Target, the YjbR protein from Algoriphagus (possibly a single domain of it): MATLELFRSICMILPRVEEVKHFEIISFRVKKRVFATIDPKQDKASLKFSLEDQTTFGLIDKSMIYPVPNKWGKEGWTTVELKKVNIDLLKELLSTAYQTVITSEQG

Starting nanobody (VHH): EVQLVESGGGLVQTGDSLRLSCAASGSTLDPILMAWFRQAPGKQRELVARVDNDGDPAYADFAKVRFTISRDTAKQTVYLQMSSLRPEDTAVYYCAVWGFEDEYWGQGTQVTVSS

Co-folded model of the target and the binder:
């Protein structure tokens, strides 16, 4: 089963999520704000968290969950290694990223 | 505002090499993805290669052997080294960058490969 299809199914259950493609990267957004992206060619995803959640999730395994380099990581963008993450954790990560974007929508 | 400027295109012969450059300037200092696309007359624009923030490249099948993408994060520049050029590589080559919610595109640089 392709990792993309599972990732997509988890994202699309969430309310009002849209899928958008950029340079073969698949983005999922709500209210025109991106909360998750997946790069199936690199087996990586990028998820938007609060800095507190980014730190907390990173403590699970820094090789699996870590900030995107530079300013993006400082804004909460976080890489998830899809070959390492189990399905239950991935569901929690995606739900948390979605909530981060929904609750910080003012802007 | 993000500005993308391609350079390095031109007229070359079959078998030649050519190096394309694209410099990004403006508020987007660290694009998370930089890419080269191409569009031949009468054809759809197609991905040639892309490179992420970690320097990990991905290539279209036609480019895997003959082309190499790289980026210089300090200069905000992406390169496309093209080798063993063929007439079918004739196209306008476009630089593009992505920062999660926004895409930016250059104006394109013409590459013409004569037989």
């Amino acid at each position: 089963m392709a990792t993309l299809e599972l990732f997509r199914s988890i994202c699309m259950i969430l309310p009002r999520v849209e899928e958008v493609k950029h340079f073969e990267i698949i983005s999922f957004r709500v209210k025109k704000r991106v909360f998750a992206t997946i790069d199936p060619k690199q087996d990586k995803a990028s998820l938007k968290f609060s800095l507190e959640d980014q730190t907390t999730f990173g403590l699970i395994d820094k090789s699996m969950i870590y900030p995107v380099p530079n300013k993006w990581g400082k804004e909460g963008w976080t890489t998830v290694e899809l070959k390492k993450v189990n399905i239950d954790l991935l569901k929690e990560l995606l739900s948390t990223a979605y909530q981060t974007v929904i609750t910080s929508e003012q802007g | 505002e993000v500005q993308l400027v391609e350079s390095g295109g031109g007229l070359v012969q079959t078998g030649d090499s050519l190096r394309l450059s694209c410099a990004a300037s403006g508020s987007t200092l660290d694009p998370i993805l930089m890419a080269w696309f191409r569009q031949a007359p009468g054809k759809q624009r197609e991905l040639v290669a892309r490179v992420d923030n970690d320097g990990d490249p991905a290539y279209a099948d036609f480019a895997k052997v003959r082309f190499t993408i790289s980026r210089d994060t300090a200069k905000q520049t992406v390169y496309l080294q093209m080798s063993s050029l063929r007439p079918e590589d004739t196209a306008v080559y476009y630089c593009a960058v992505w920062g999660f919610e926004d895409e930016y595109w250059g104006q394109g640089t013409q590459v013409t490969v004569s037989s």

The site spanned strand residues of the target such as H22, I25, T37, D39 and K44, loop residues including F23, E24, K41, Q42 and P69, and helical K71 and W72. Numbering runs sequentially along each chain, with no antibody scheme. All structures and binding outcomes here are predictions, with no measurements behind them. Each round mutated the incumbent, meaning the best nanobody so far.

Round 1 was R50D, in CDR2. Judged against the incumbent, its predicted hold on the target was looser. R50 had formed a salt bridge with target D39 and a hydrogen bond to the backbone of target F23. The variant could not be placed with confidence, but an acid facing D39 probably turned attraction into repulsion.

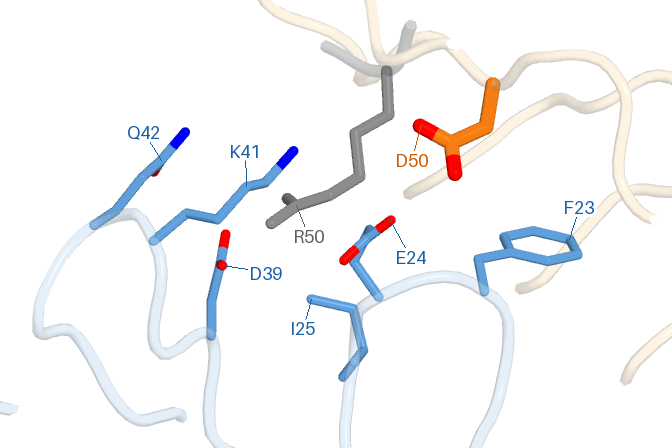
R50D near target F23, E24 and D39, with the old side chain gray, the new one orange and target residues blue. Only one of the repeated predictions is pictured each time, with dashes for its possible hydrogen bonds; the description keeps to bonds found in a majority of the models.

Round 2 was F100L, in CDR3, and the computed verdict was an impaired binder. F100 had rested against target T37, S46, W72 and W77. No reliable pose emerged for leucine, so the suspicion that it was too small for this space stayed a guess.

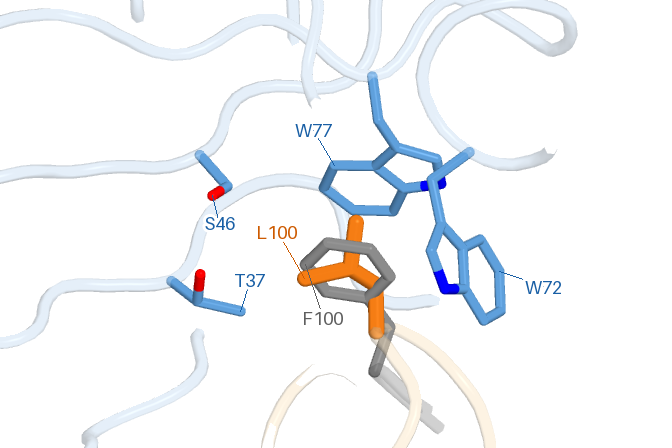
F100L with target T37, S46, W72 and W77.

In round 3, with A58V applied in CDR2, contact with the target was expected to strengthen. Alanine had only grazed target K41, whereas valine packed against target Q42, plausibly because its extra methyl groups bridged a gap. Binder R50 also gained a salt bridge to target E24 and binder D30 settled against target W72, although binder E101 lost its packing with target R33. A58V became the incumbent.

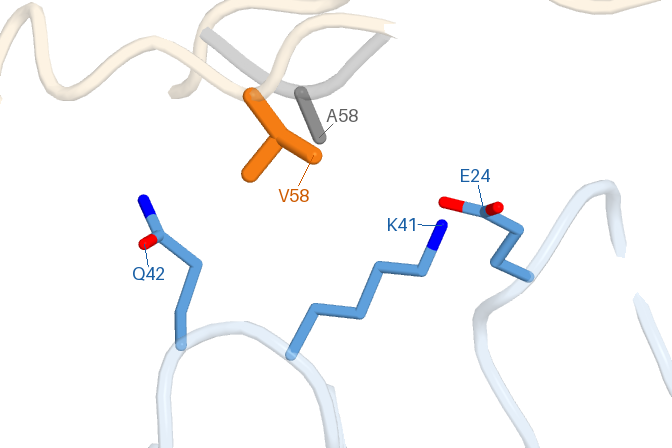
A58V beside target E24, K41 and Q42.

Round 4 tried F100G, and modelled binding dropped sharply. Glycine gave up all of the ring's packing and merely brushed target V34. Binder E101 lost its grip on V34, and binder L33 left target I25. Removing the side chain probably both emptied a hydrophobic space and loosened CDR3.

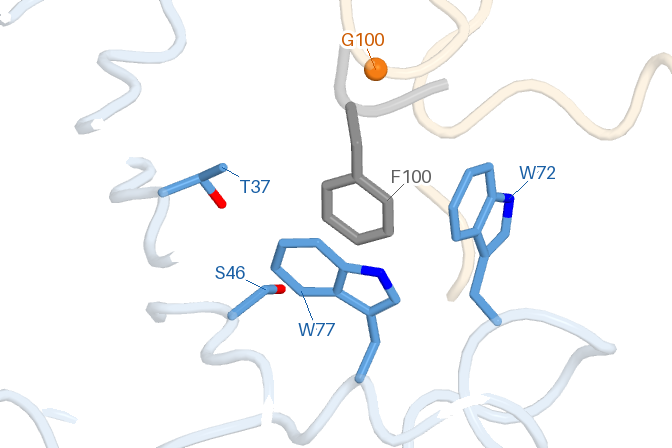
F100G with target T37, S46, W72 and W77.

Round 5 was D30K, in CDR1, and its predicted hold was looser than the incumbent's. Lysine kept the packing on target K71 and W72 and the backbone hydrogen bond to W72, and even added a salt bridge to target E75. The contacts did not explain the loss, though a positive charge beside K71 may have been unwelcome.

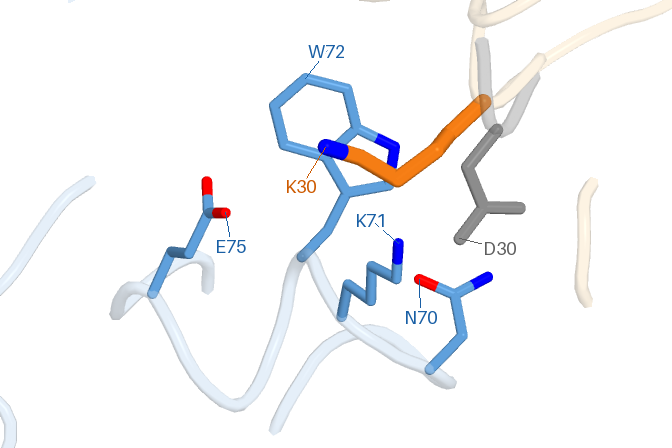
D30K near target N70, K71, W72 and E75.

Round 6 returned to F100L, now alongside V58, and the prediction was again an impaired binder. This time there was a pose to read. Leucine still reached target W72 and W77 but not T37 or S46, and binder E101 lost its hydrogen bond to the backbone of target V34. Hydrophobicity apparently was not enough without the ring's breadth.

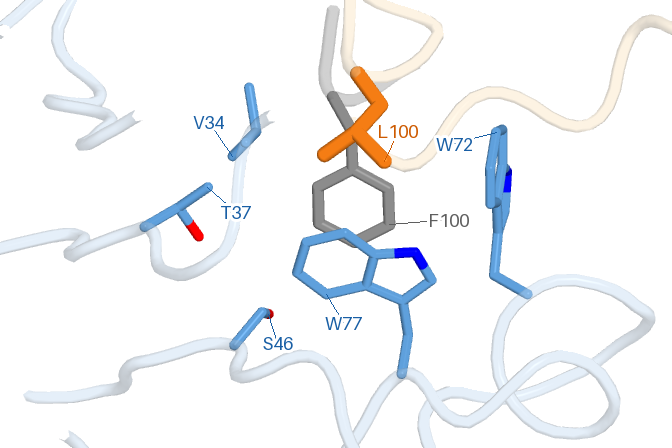
F100L with target V34, T37, S46, W72 and W77.

With V97T+F100N applied to CDR3 in round 7, contact was expected to weaken. Position 97 barely reached target F23 as either residue. N100 retained only target W77, and binder E101 again lost its bond to target V34. A small polar residue at 100 was the likelier cause, given the other substitutions there, but the two mutations were not separated.

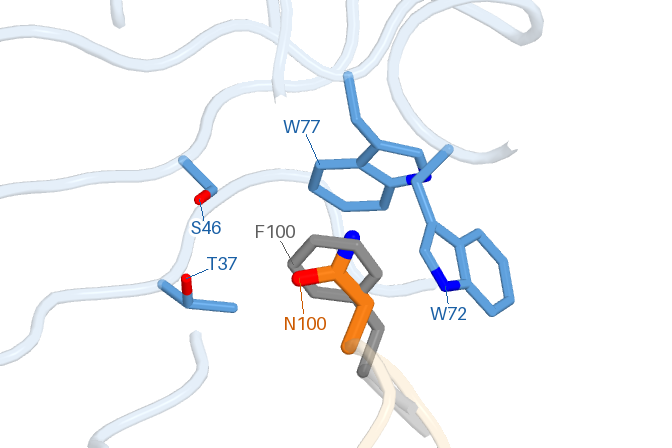
F100N with target T37, S46, W72 and W77.

Round 8 tried D30E, and binding held about steady in the model. Glutamate shifted its packing from target K71 and W72 to N70 and K71, kept the backbone bond to W72 and added a hydrogen bond to the backbone of K71. Set beside D30K, this suggested that charge mattered more than exact length. The incumbent kept D30.

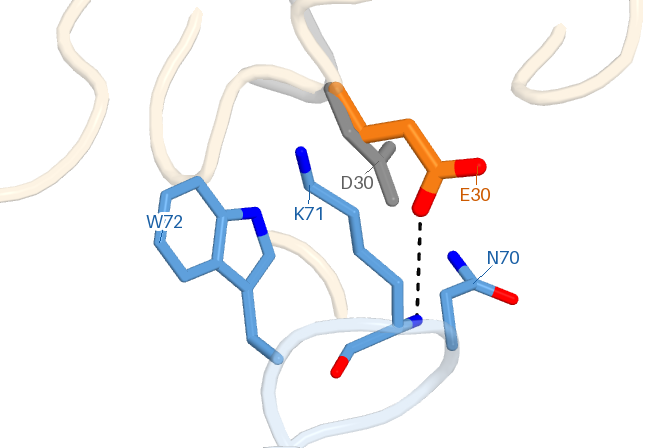
D30E near target N70, K71 and W72.

Round 9 combined T28R+A96K, and the predicted hold was far looser. T28, in CDR1, had only skimmed target K71, while A96, in CDR3, had sat against target F23. There was no trustworthy pose for the variant. Arginine might have repelled K71, or lysine might have crowded F23, and neither could be blamed alone.

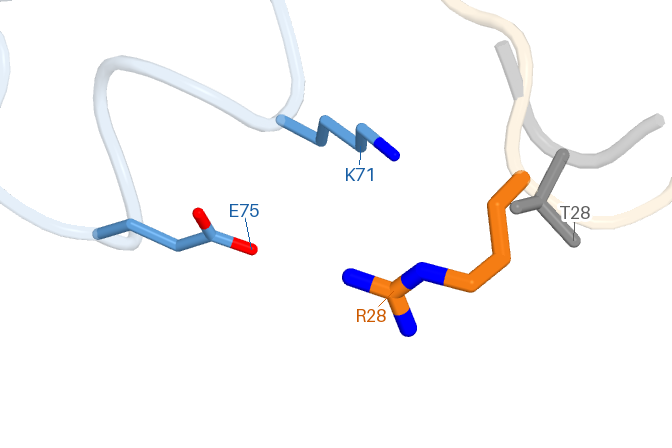
T28R near target K71 and E75.

Round 10 was W98I, in CDR3, and the modelled verdict was an impaired binder. Tryptophan had covered target H22, F23, I25 and T37, but isoleucine touched only F23. Binder I32 also lost target W72, and binder E103 lost F23. A compact branched chain seemed unable to replace the wide indole surface.

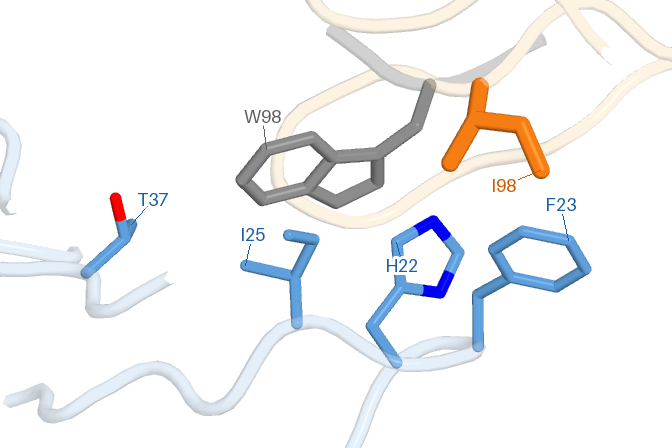
W98I with target H22, F23, I25 and T37.

Round 11 applied R50K, and contact was expected to weaken. Lysine preserved the salt bridges to target E24 and D39 and added packing on target K41, while binder E103 lost its hydrogen bond to target H22. The local contacts offered no clear explanation. With both R50D and R50K faring worse, arginine's broad, multiply hydrogen-bonding head may have mattered as well as its charge.

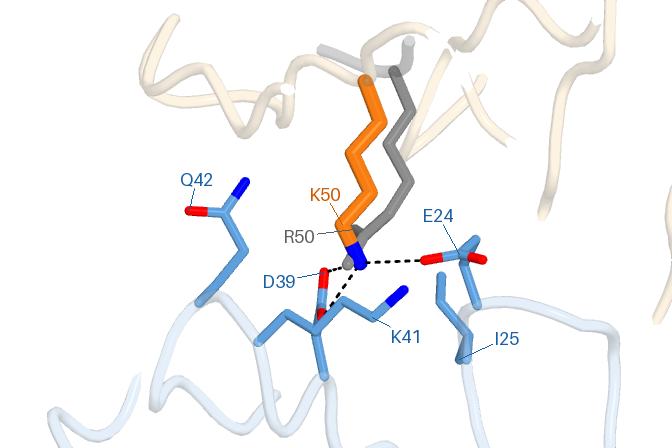
R50K near target E24, D39 and K41.

Round 12 tried A96P, and computed binding fell steeply. Proline made no steady target contact, and binder E103 and W105 both lost their packing on target F23 as well. Proline restricts the backbone and lacks an amide hydrogen, so it may have distorted the base of CDR3 where these residues gathered around F23.

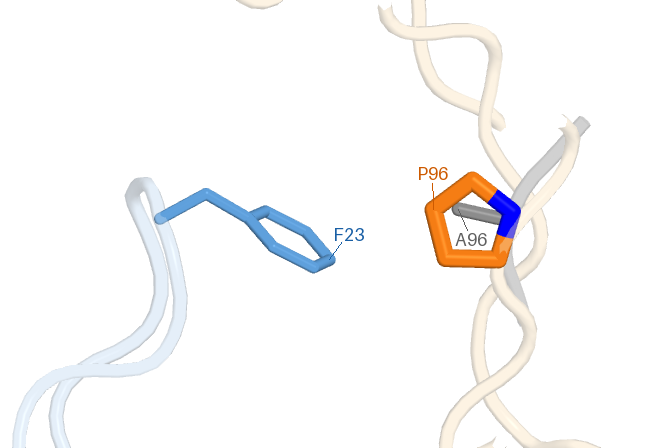
A96P beside target F23.

Round 13 was L33Y, in CDR1, and its predicted hold was neither firmer nor looser. Tyrosine packed on target F23 and I25 just as leucine had. Binder A35 gained F23 and binder T28 gained a backbone bond to target K71, but binder E101 lost its bond to target V34. The ring seemed to fit without net benefit, and L33 stayed.

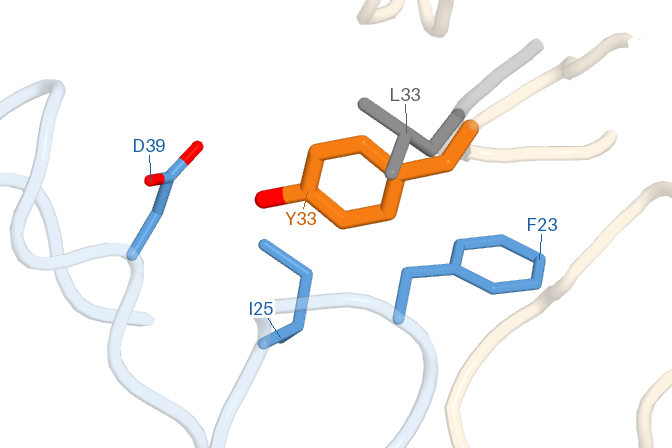
L33Y with target F23, I25 and D39.

Round 14 was V58E, and the computed verdict was an impaired binder. Glutamate traded packing on target Q42 for packing on K41, without forming a salt bridge. Binder R50 lost its bridge to target E24, and binder L33 lost target I25. Together with round 3, this pointed to a spot that suited modest nonpolar bulk.

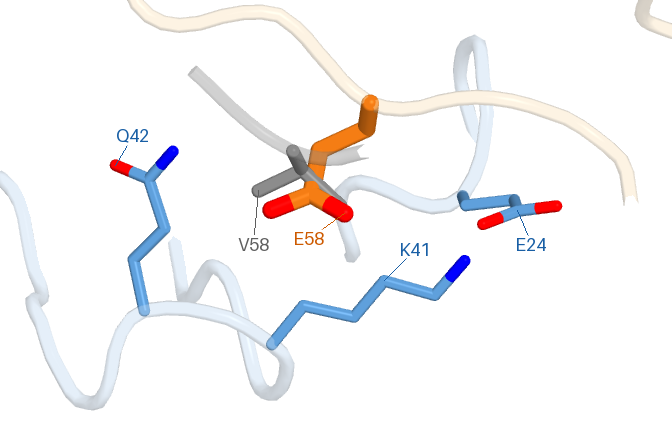
V58E beside target E24, K41 and Q42.

With N53L+D56N applied to CDR2 in round 15, contact was expected to strengthen. L53 packed on target P69, as asparagine had. N56 gave up D56's salt bridge to target K44 and only grazed Q42 and K44, and binder D54 lost its K44 bridge too. Leucine may have made a better partner for the proline ring, or shedding a charge may have eased desolvation, but the contacts settled neither idea. Both mutations joined the incumbent.

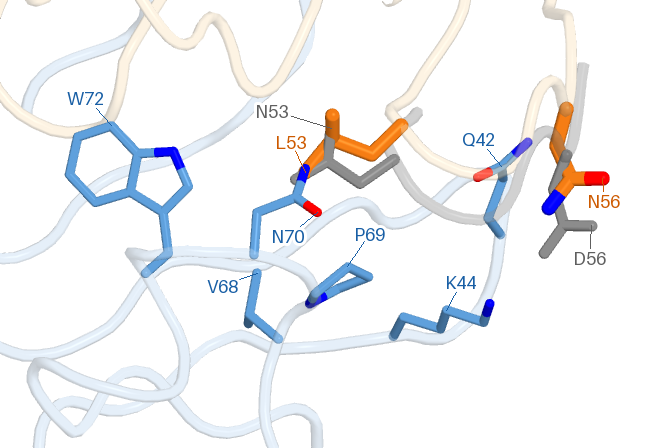
N53L+D56N near target Q42, K44, P69 and N70.

Round 16 tried G99Q, in CDR3, and modelled binding rose. Glycine had hardly reached target W72, whereas glutamine lay against it. Binder D30 also gained packing on target N70 and hydrogen bonds involving N70 and K71. The new side chain probably filled unused space beside the indole, and it was kept.

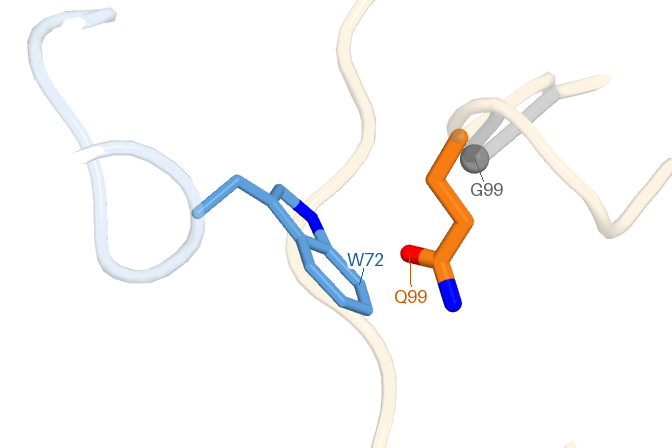
G99Q beside target W72.

The best design overall carried N53L+D56N+A58V+G99Q and was predicted to bind far better than the start. Its interface was modelled with confidence, and the salt bridge from binder D54 to target K44 was present again.

Final sequence: EVQLVESGGGLVQTGDSLRLSCAASGSTLDPILMAWFRQAPGKQRELVARVDLDGNPVYADFAKVRFTISRDTAKQTVYLQMSSLRPEDTAVYYCAVWQFEDEYWGQGTQVTVSS

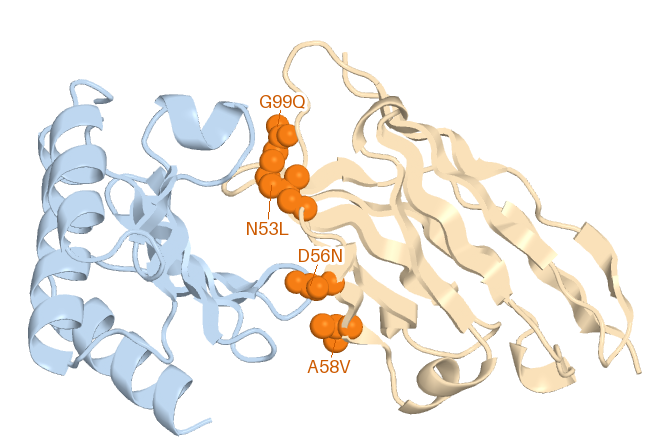
The whole final complex, with the target pale blue, the binder pale orange and side chains that differ from the start as orange spheres.

The predictions favored a binder that covered two aromatic patches on the target. Around target F23, that meant the broad ring of binder W98, a small A96 and a hydrophobic residue at 33, either leucine or tyrosine, with framework F37 and W105 also in contact. At target W72 and W77, it meant an aromatic ring at binder position 100, helped by I32 and Q99 against W72.

Around those patches, the models preferred arginine at binder position 50 facing target E24 and D39, an acid at 30 near target K71, valine at 58 against target Q42, and L53 with N56 as a pair. Binder E101 and E103 supplied polar contacts to target R33, V34 and H22, though neither was varied. The changes to avoid, going by the predictions, were smaller residues at 98 or 100, proline at 96, T28R+A96K, aspartate or even lysine at 50, lysine at 30 and glutamate at 58. Salt bridges alone were a poor guide, since D30K gained one and fared worse, while N53L+D56N lost them and fared better.